The target is a UspA domain protein from Actinomycetes.

Target sequence: MAAKRIVVGVDGSEESKRALRWAARQAQLVGAELELITAWDIPVTFGVPVYADDVDLADAARQVLQETVAEVLGERPAVPVRPTVVQGQPARALVEASKDAELLVVGSRGRGGIVGALLGSTSDYCIRHAKCPIVVLHGDRDA

Starting minibinder sequence: SAEEFLRFFLRQLSEEELEELEEQAKREEEAGNEPIELELEDLVYVQNVEKMSAEEFVKIIREVRRER

Predicted structure:
Amino acid sequence: MAAKRIVVGVDGSEESKRALRWAARQAQLVGAELELITAWDIPVTFGVPVYADDVDLADAARQVLQETVAEVLGERPAVPVRPTVVQGQPARALVEASKDAELLVVGSRGRGGIVGALLGSTSDYCIRHAKCPIVVLHGDRDA
Amino acid sequence: SAEEFLRFFLRQLSEEELEELEEQAKREEEAGNEPIELELEDLVYVQNVEKMSAEEFVKIIREVRRER
């Protein structure tokens, strides 16, 4: 039997940090490893990049993920952590990963959440399509 | 399995939270709804795989409450 795996969507938002903190606690309690998924894609604006510089978008996403892990879990997390950076839509990447996971954890809204919005597009898609149970964490300030 | 994680999740909840979820599940059972979402003030649990009836959710929640 493969090791238990909990998948968490991470985008640097406060809600994703709450989701990560909660998921890490669950992983510790059940002896699972934690897979963190951060997605990036090329912004589509007439082929013009959003950034002014030559920025490696994948590296920027990896940096956000590394910073989030350090902030939330510290330098020595209590559980094995597998960071995964993918290109594409975050929701689709999360659903794909859920096929091999025991649990998927996401925040209710992601980066750039709009005040008053109930669910972000990522969490809504995951709720509809996840291939394992899913937990959606609400932000205290945003609830 | 999905049931094993459901039980694990439920065991972390307070008695008040378990009572709330049991009431939610009973309402869904009476309405004949499947699948079921379990809502708490700060999270939502959703199971779209290995579907369980609302009756099974009620049964499992009651079992966890009895363990206390």

All structures here were computed, and every verdict on binding comes from scoring those predicted interfaces, not from measurement.

## Mutant 1: Val44Phe, Val46Ile

Both swaps lay in the binder's second strand. Val44 made backbone hydrogen bonds with the target's Val136, while Val46 paired likewise with Ile134 and rested against Ile127 and Ile134.

The changes were predicted to be tolerated, without advantage, so the starting design remained the running best. Ile46 kept valine's contacts, and Phe44 added the target's Leu118, Val136 and His138 as side-chain neighbours. The strand pairing survived, and the extra bulk apparently contributed little.

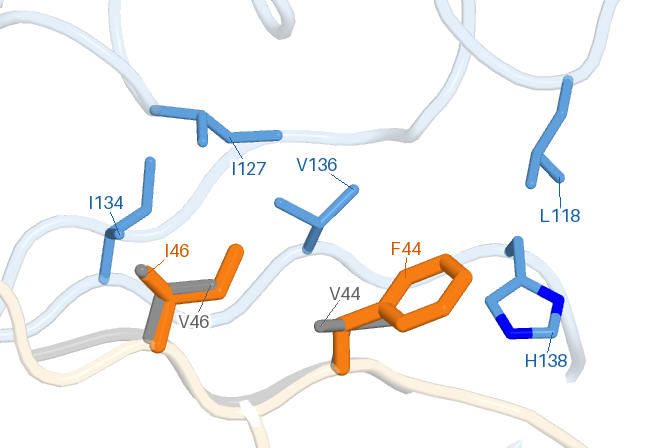
Val44Phe and Val46Ile, with old side chains gray, new ones orange, and the target's Leu118, Ile127, Ile134, Val136 and His138 blue. Only one of the repeated predictions is pictured each time, with dashes for its possible hydrogen bonds; the discussion ignores those that don't recur across predictions.

## Mutant 2: Phe9Leu, Asp42Pro, Tyr45Phe

Phe9, in the binder's first helix, leaned on the target's Trp22. Loop residue Asp42 bonded backbone to backbone with the target's His138, and strand residue Tyr45 touched its Pro133.

Predicted affinity decreased sharply, and the binder could not be placed reliably. Proline may have disturbed the backbone pairing, or leucine may have covered the tryptophan less well; the three swaps could not be separated.

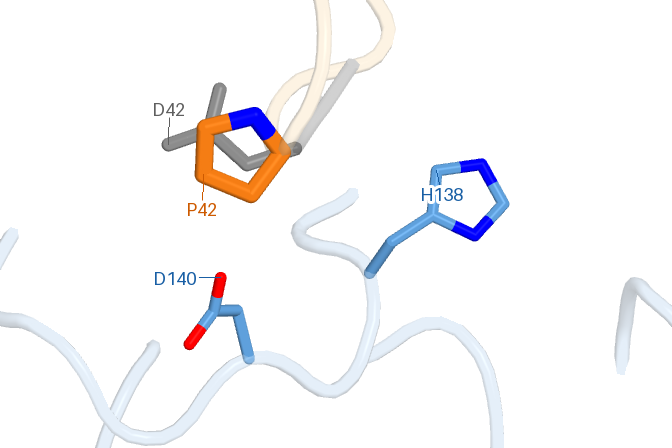
Asp42Pro beside the target's His138 and Asp140.

## Mutant 3: Phe8Gly, Val44Thr, Val58Leu

Phe8 lay against the target's helical Leu29 and Val30, and Val44 paired with its Val136. Val58, in the binder's third helix, had no lasting target contact.

This mutant came out level in the prediction and was not kept. Thr44 preserved the pairing and added hydrogen bonds to the target's His138, while Gly8 only grazed the target helix and Leu58 stayed clear. Either the Phe8 ring was dispensable or gains elsewhere offset its loss.

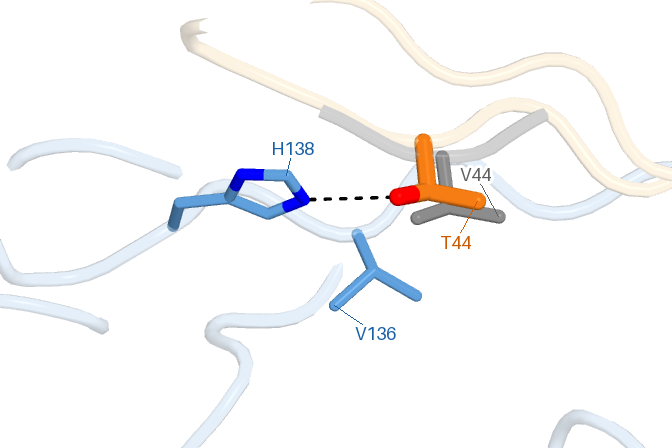
Val44Thr with the target's Val136 and His138.

## Mutant 4: Phe5His, Phe9Val, Val49Glu

In the first helix, Phe5 brushed the target's Leu103 and Phe9 met its Trp22. Loop residue Val49 sat against the target's Lys131 and Cys132.

The mutant was a far poorer predicted binder, with no trustworthy placement. As in mutant 2, position 9 had lost its aromatic ring, which hinted that the Trp22 contact mattered, though either other swap could have contributed.

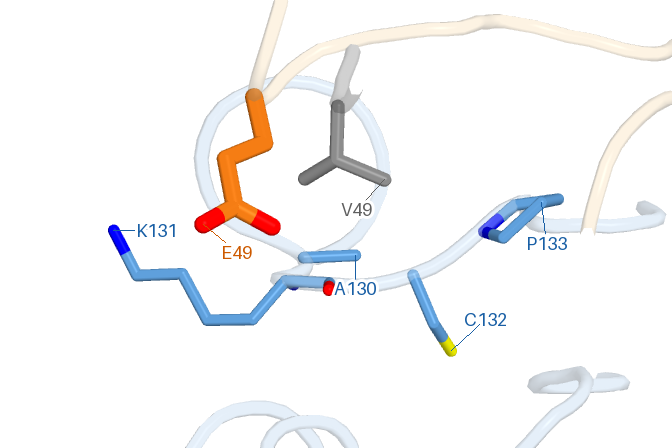
Val49Glu near the target's Ala130, Lys131, Cys132 and Pro133.

## Mutant 5: Gln12Met, Leu43Phe, Val46Ala

Gln12, in the first helix, hydrogen-bonded to the target's Gln26. On the strand, Leu43 nestled among the target's Trp22, Val135 and Leu137, and Val46 covered its Ile127 and Ile134.

Together these swaps were predicted to be severely damaging, leaving the binding mode uncertain. Each had a plausible cost: methionine lacks glutamine's amide, phenylalanine might crowd the space leucine filled, and alanine offers less hydrophobic surface than valine.

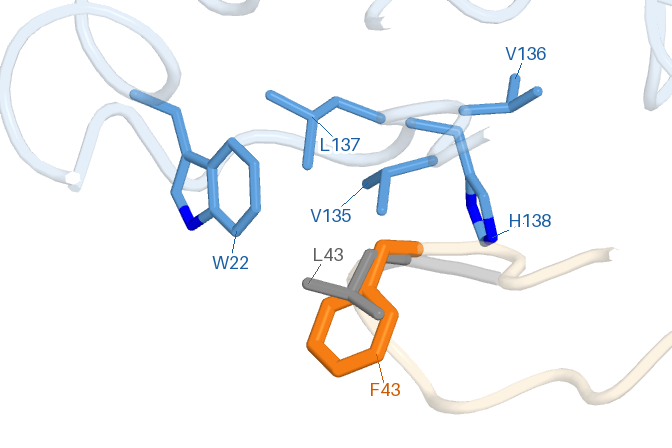
Leu43Phe among the target's Trp22, Val135, Val136, Leu137 and His138.

## Mutant 6: Tyr45Phe, Asn48Pro, Ile60Ala

Tyr45 touched the target's Pro133, and loop residue Asn48 hydrogen-bonded to the backbone of its Ile127. Ile60, in the third helix, had no regular target partner.

By the score, this mutant was greatly inferior, and no dependable complex emerged. Proline could not reproduce asparagine's side-chain bonding, and alanine may have loosened the binder's own fold. Tyr45Phe, shared with mutant 2, was also a suspect.

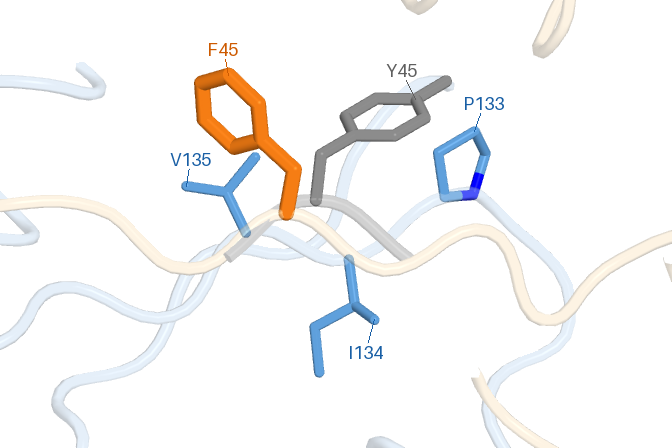
Tyr45Phe alongside the target's Pro133, Ile134 and Val135.

## Mutant 7: Phe5Gln, Phe8Ala, Val44Thr

Phe5 had only skimmed the target's Leu103, whereas Phe8 rested on its Leu29 and Val30. Val44 paired with its Val136.

Predicted affinity increased, and this became the running best. Gln5 hydrogen-bonded to the target's Gln26 and Glu102 and lay against Val30, Glu102 and Leu103. Ala8 made little contact, Thr44 again bonded to the target's His138, and the binder's Glu4 gained a salt bridge to the target's Lys4. Mutant 3 had combined Thr44 with a small residue 8 without benefit, so glutamine's fit to this partly polar patch was a likely, though unproven, explanation.

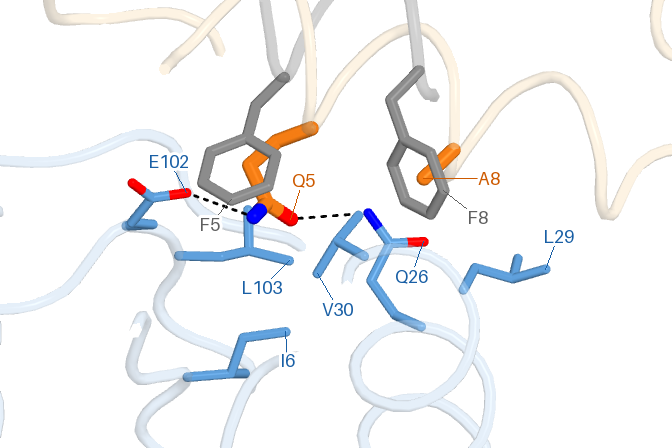
Phe5Gln and Phe8Ala facing the target's Ile6, Gln26, Leu29, Val30, Glu102 and Leu103.

## Mutant 8: Leu43Asn, Val46Ile

In the running best, Leu43 contacted the target's Trp22 and Leu137, and Val46 its Ile127 and Ile134.

The pair came out far behind in the prediction, without a credible docked arrangement. Since Val46Ile had been tolerated in mutant 1, suspicion fell on Asn43, whose polar amide would suit those hydrophobic neighbours poorly.

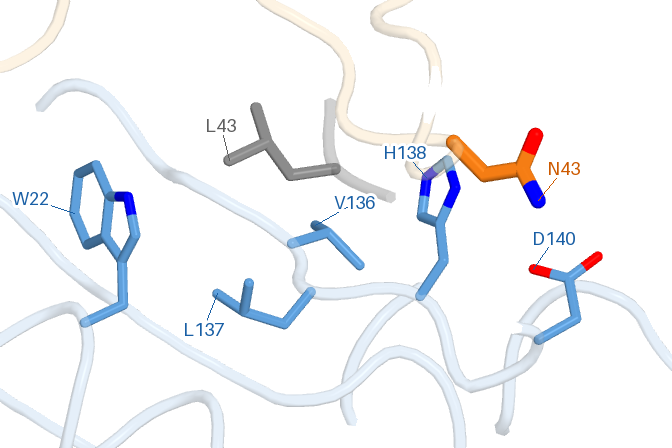
Leu43Asn laid onto the earlier design's pose, with the target's Trp22, Val136, Leu137, His138 and Asp140.

## Mutant 9: Gln47Ile, Lys51Leu

Strand residue Gln47 touched the target's Pro133. Lys51, in the following loop, had no persistent partner on the target.

This was a better predicted binder, and both swaps were carried forward. Ile47 kept the Pro133 contact, and Leu51 settled against the target's Cys132 and Pro133. Hydrophobic side chains probably covered this nonpolar spot more effectively, although neither swap was tested alone.

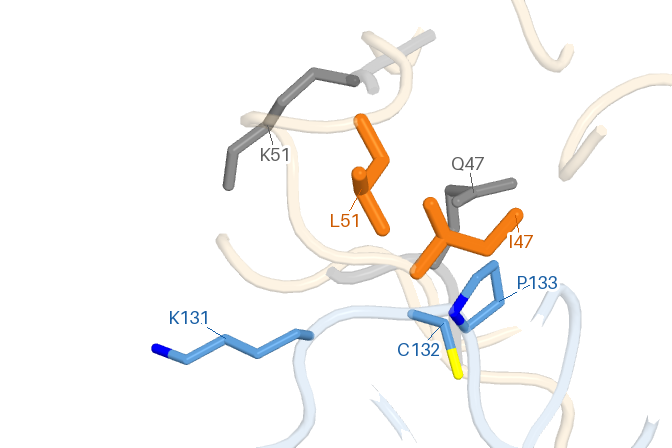
Gln47Ile and Lys51Leu by the target's Lys131, Cys132 and Pro133.

## Mutant 10: Glu4Lys, Leu40Ser, Leu43Glu

The binder's Glu4 formed a salt bridge with the target's Lys4, while also lying near its like-charged Glu102. Leu40, in the first strand, grazed the target's His138, and Leu43 sat among its Trp22, Val135 and Leu137.

Predicted affinity fell steeply, and the binder's position became uncertain. Burying a charge at position 43 was probably costly, and reversing the charge at position 4 would have sacrificed the salt bridge.

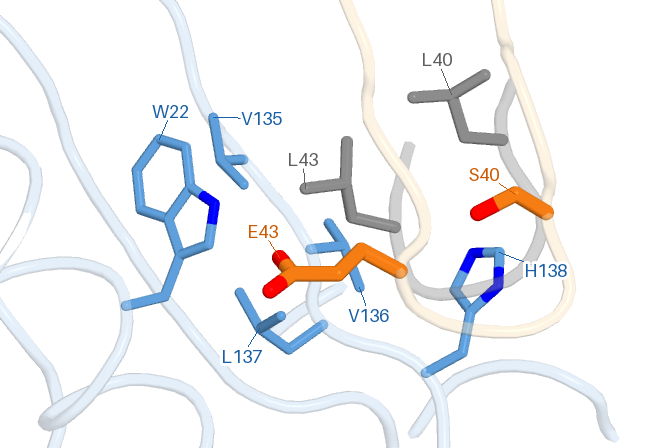
Leu43Glu and Leu40Ser laid onto the earlier design's pose, with the target's Trp22, Val135, Val136, Leu137 and His138.

## Mutant 11: Glu28Ala, Tyr45Met

Glu28, in the second helix, made no consistent target contact. Tyr45 now lay against the target's Leu103 and Val135.

The combination was predicted to be strongly damaging. Met45 retained only the Val135 contact, and the binder's Gln5 lost hydrogen bonds to the target's Gln26 and Glu102. The tyrosine may have helped support the neighbouring interface in this design, but an indirect effect of Ala28, which stayed off the target, could not be excluded.

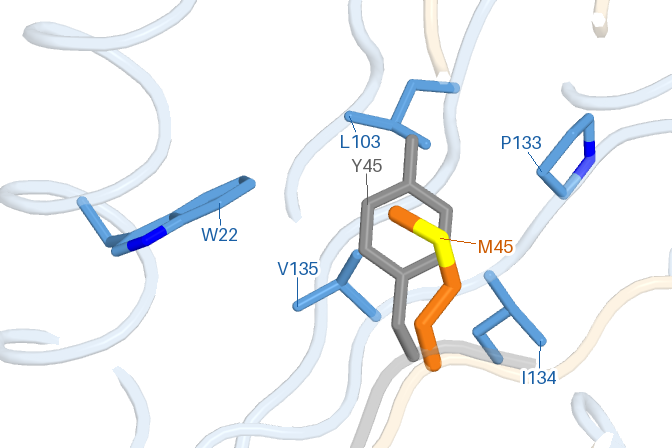
Tyr45Met with the target's Trp22, Leu103, Pro133, Ile134 and Val135.

## Mutant 12: Val46Pro, Ile47Tyr

Val46 paired with the backbone of the target's Ile134 and touched its Ile127, while Ile47 met its Pro133.

The result was much inferior by the score, with no convincing pose. Proline lacks a backbone amide hydrogen and fits strands badly, so it probably broke the pairing. The bulkier Tyr47 may have added to the trouble.

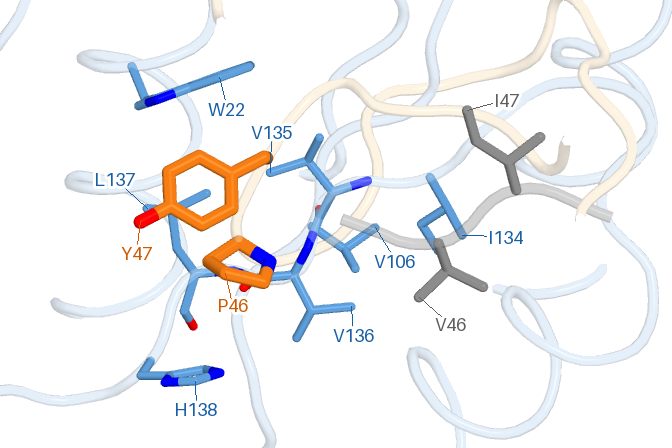
Ile47Tyr and Val46Pro laid onto the earlier design's pose, with target residues including Trp22, Val106 and Ile134 through His138.

## Mutant 13: Leu40Gln, Leu43Ser, Val46Ile

Leu40 lightly touched the target's His138. Leu43 filled the space by its Trp22, Val135 and Leu137, and Val46 covered its Ile127 and Ile134.

A much poorer predicted binder resulted, and it could not be docked with confidence. Serine, like asparagine and glutamate before it, put a polar group at position 43, strengthening the inference that this site needed a hydrophobic side chain.

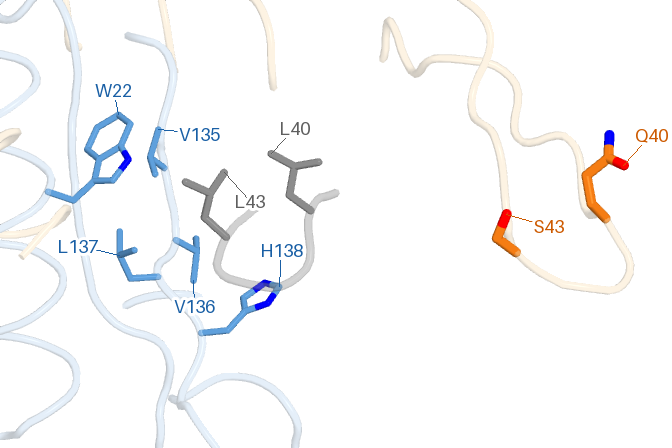
Leu43Ser and Leu40Gln laid onto the earlier design's pose, with the target's Trp22, Val135, Val136, Leu137 and His138.

## Mutant 14: Gln12Arg, Glu37Arg, Asp42His

Gln12 now hydrogen-bonded to the target's Arg25 and touched its Leu29. Glu37, in the first strand, had no stable target contact, and Asp42 paired with the backbone of the target's His138.

This mutant came out ahead in the prediction and became the running best. Arg12 stretched along the target's Trp22, Arg25 and Leu29, hydrogen-bonding to Gln26 and the Trp22 backbone. His42 kept the backbone pairing, and Arg37 just reached the target's Ile127. Arginine's length may have helped at position 12, but so might the removal of two acidic side chains.

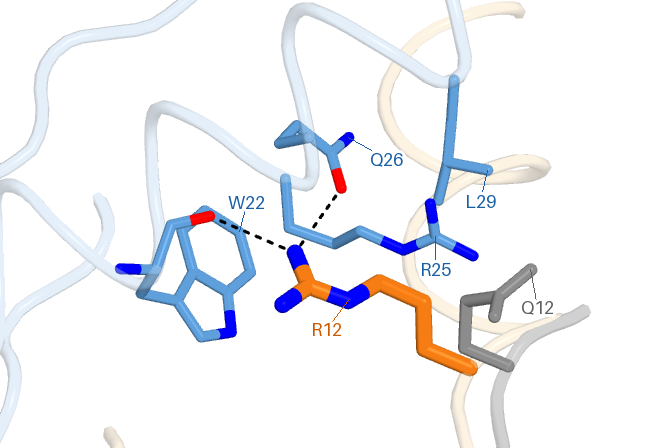
Gln12Arg against the target's Trp22, Arg25, Gln26 and Leu29.

## Mutant 15: Leu43Val, Tyr45Met, Val49Ala

Leu43 contacted the target's Trp22, Val135 and Leu137. Tyr45 by now touched only its Val135, and Val49 no longer had a steady partner.

The swaps were predicted to be tolerated, and the running best stood. Val43 reached only Leu137 but remained hydrophobic, Met45 kept Val135, and Ala49 stayed free. Methionine was therefore not always harmful at position 45; the contacts did not clearly explain the contrast with mutant 11.

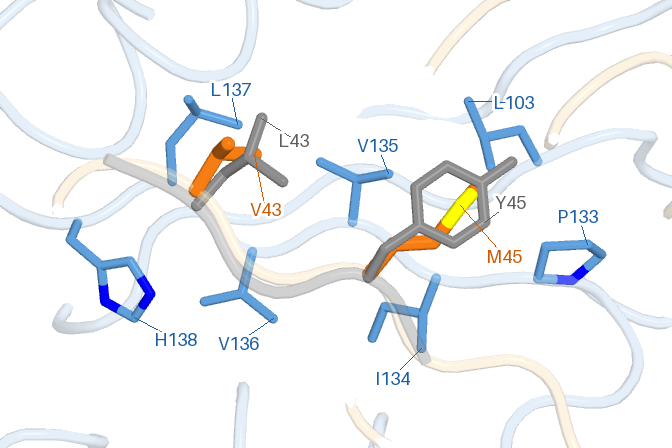
Leu43Val and Tyr45Met with the target's Leu103 and Pro133 through His138.

## Mutant 16: Ala8Gly, Arg12Gln, Leu43Val

Ala8 skimmed the target's Gln26, Leu29 and Val30, and Arg12 spanned its Trp22, Arg25, Gln26 and Leu29. Leu43 met its Trp22, Val135 and Leu137.

Predicted affinity decreased. Gly8 still only skimmed the surface, Gln12 bonded to Trp22 and Gln26 but lost Arg25, and Val43 again kept only Leu137. Glycine and valine had each appeared in tolerated mutants, so small losses may have accumulated here.

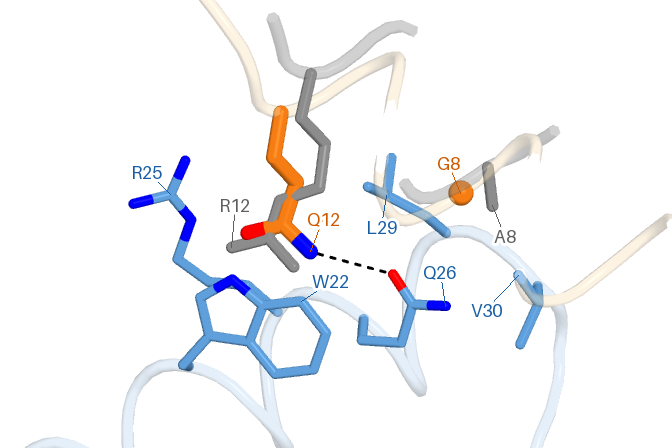
Arg12Gln and Ala8Gly near the target's Trp22, Arg25, Gln26, Leu29 and Val30.

## Mutant 17: Arg12Gln, Glu41Pro

Arg12 lay along the target helix from Trp22 to Leu29, and loop residue Glu41 had a hydrogen bond to the target's His138 involving the backbone.

The score was essentially unchanged, so neither swap was adopted. Gln12 bonded to the target's Arg25 and touched its Leu29, while Pro41 scarcely met His138. Arginine thus seemed nonessential, which cautioned against crediting it alone for mutant 14.

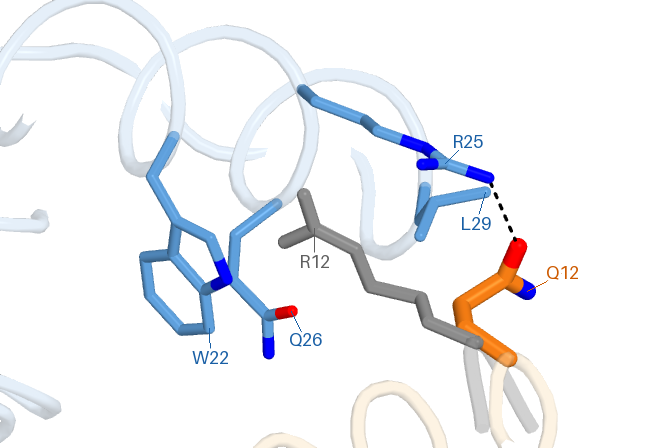
Arg12Gln with the target's Trp22, Arg25, Gln26 and Leu29.

## Mutant 18: Ala8Gly, Arg12Gln, Tyr45Met

Ala8 and Arg12 faced the target helix bearing Gln26 and Leu29, the former only lightly. Tyr45 rested against the target's Val135.

This mutant came out far behind in the prediction. Gly8 and Met45 kept their predecessors' contacts, and Gln12 retained Arg25, Gln26 and Leu29 but not Trp22. These modest changes did not explain so large a drop. Glycine, shared with mutant 16, may have destabilized the helix in this setting, although it had been tolerated in mutant 3.

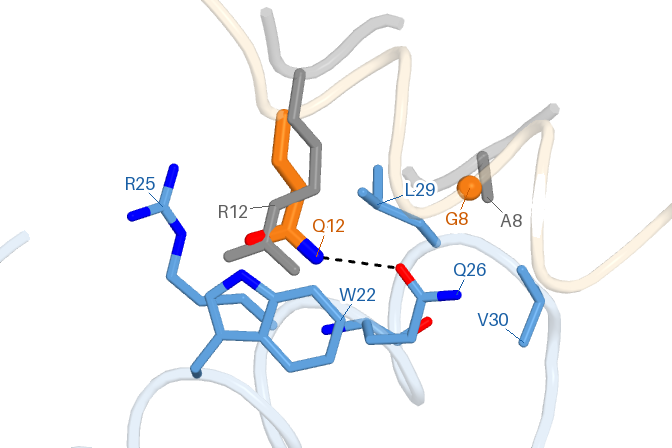
Arg12Gln and Ala8Gly opposite the target's Trp22, Arg25, Gln26, Leu29 and Val30.

## What the predictions favor

The best design overall was mutant 14, a far better predicted binder than the start, with a confidently modelled interface. It carried Phe5Gln, Phe8Ala, Gln12Arg, Glu37Arg, Asp42His, Val44Thr, Gln47Ile and Lys51Leu.

Final sequence: SAEEQLRAFLRRLSEEELEELEEQAKREEEAGNEPIRLELEHLTYVINVELMSAEEFVKIIREVRRER

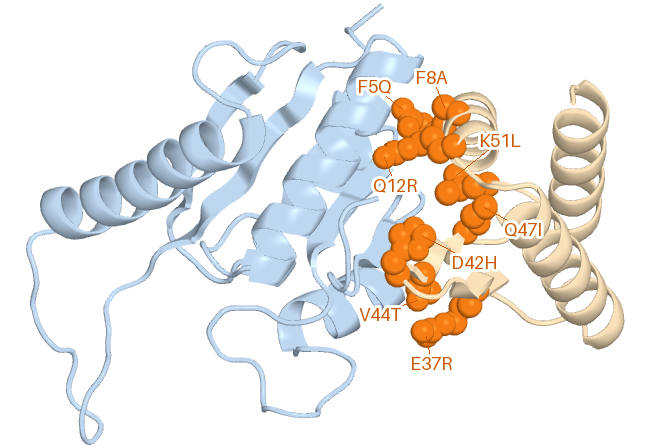
The whole final complex, with the target pale blue, the binder pale orange and side chains differing from the start as orange spheres.

The predictions favored a binder strand whose positions 42, 44 and 46 paired with the backbone of the target's His138, Val136 and Ile134. Position 43 needed an aliphatic side chain, preferably leucine, and position 46 suited valine or isoleucine. Position 44 was permissive, with threonine adding a hydrogen bond, while tyrosine was safest at 45. Hydrophobic residues at 47 and 51 suited the target's Pro133 region.

On the binder's first helix, the predictions favored Glu4 near the target's Lys4, Gln5 between its Gln26 and Glu102, Phe9 against its Trp22, and arginine or glutamine at 12.

They disfavored polar or charged residues at 43, proline at 42, 46 or 48, smaller side chains at 9, and glycine in place of Ala8. Because these swaps always came with others, each warning remains an inference, best supported at position 43.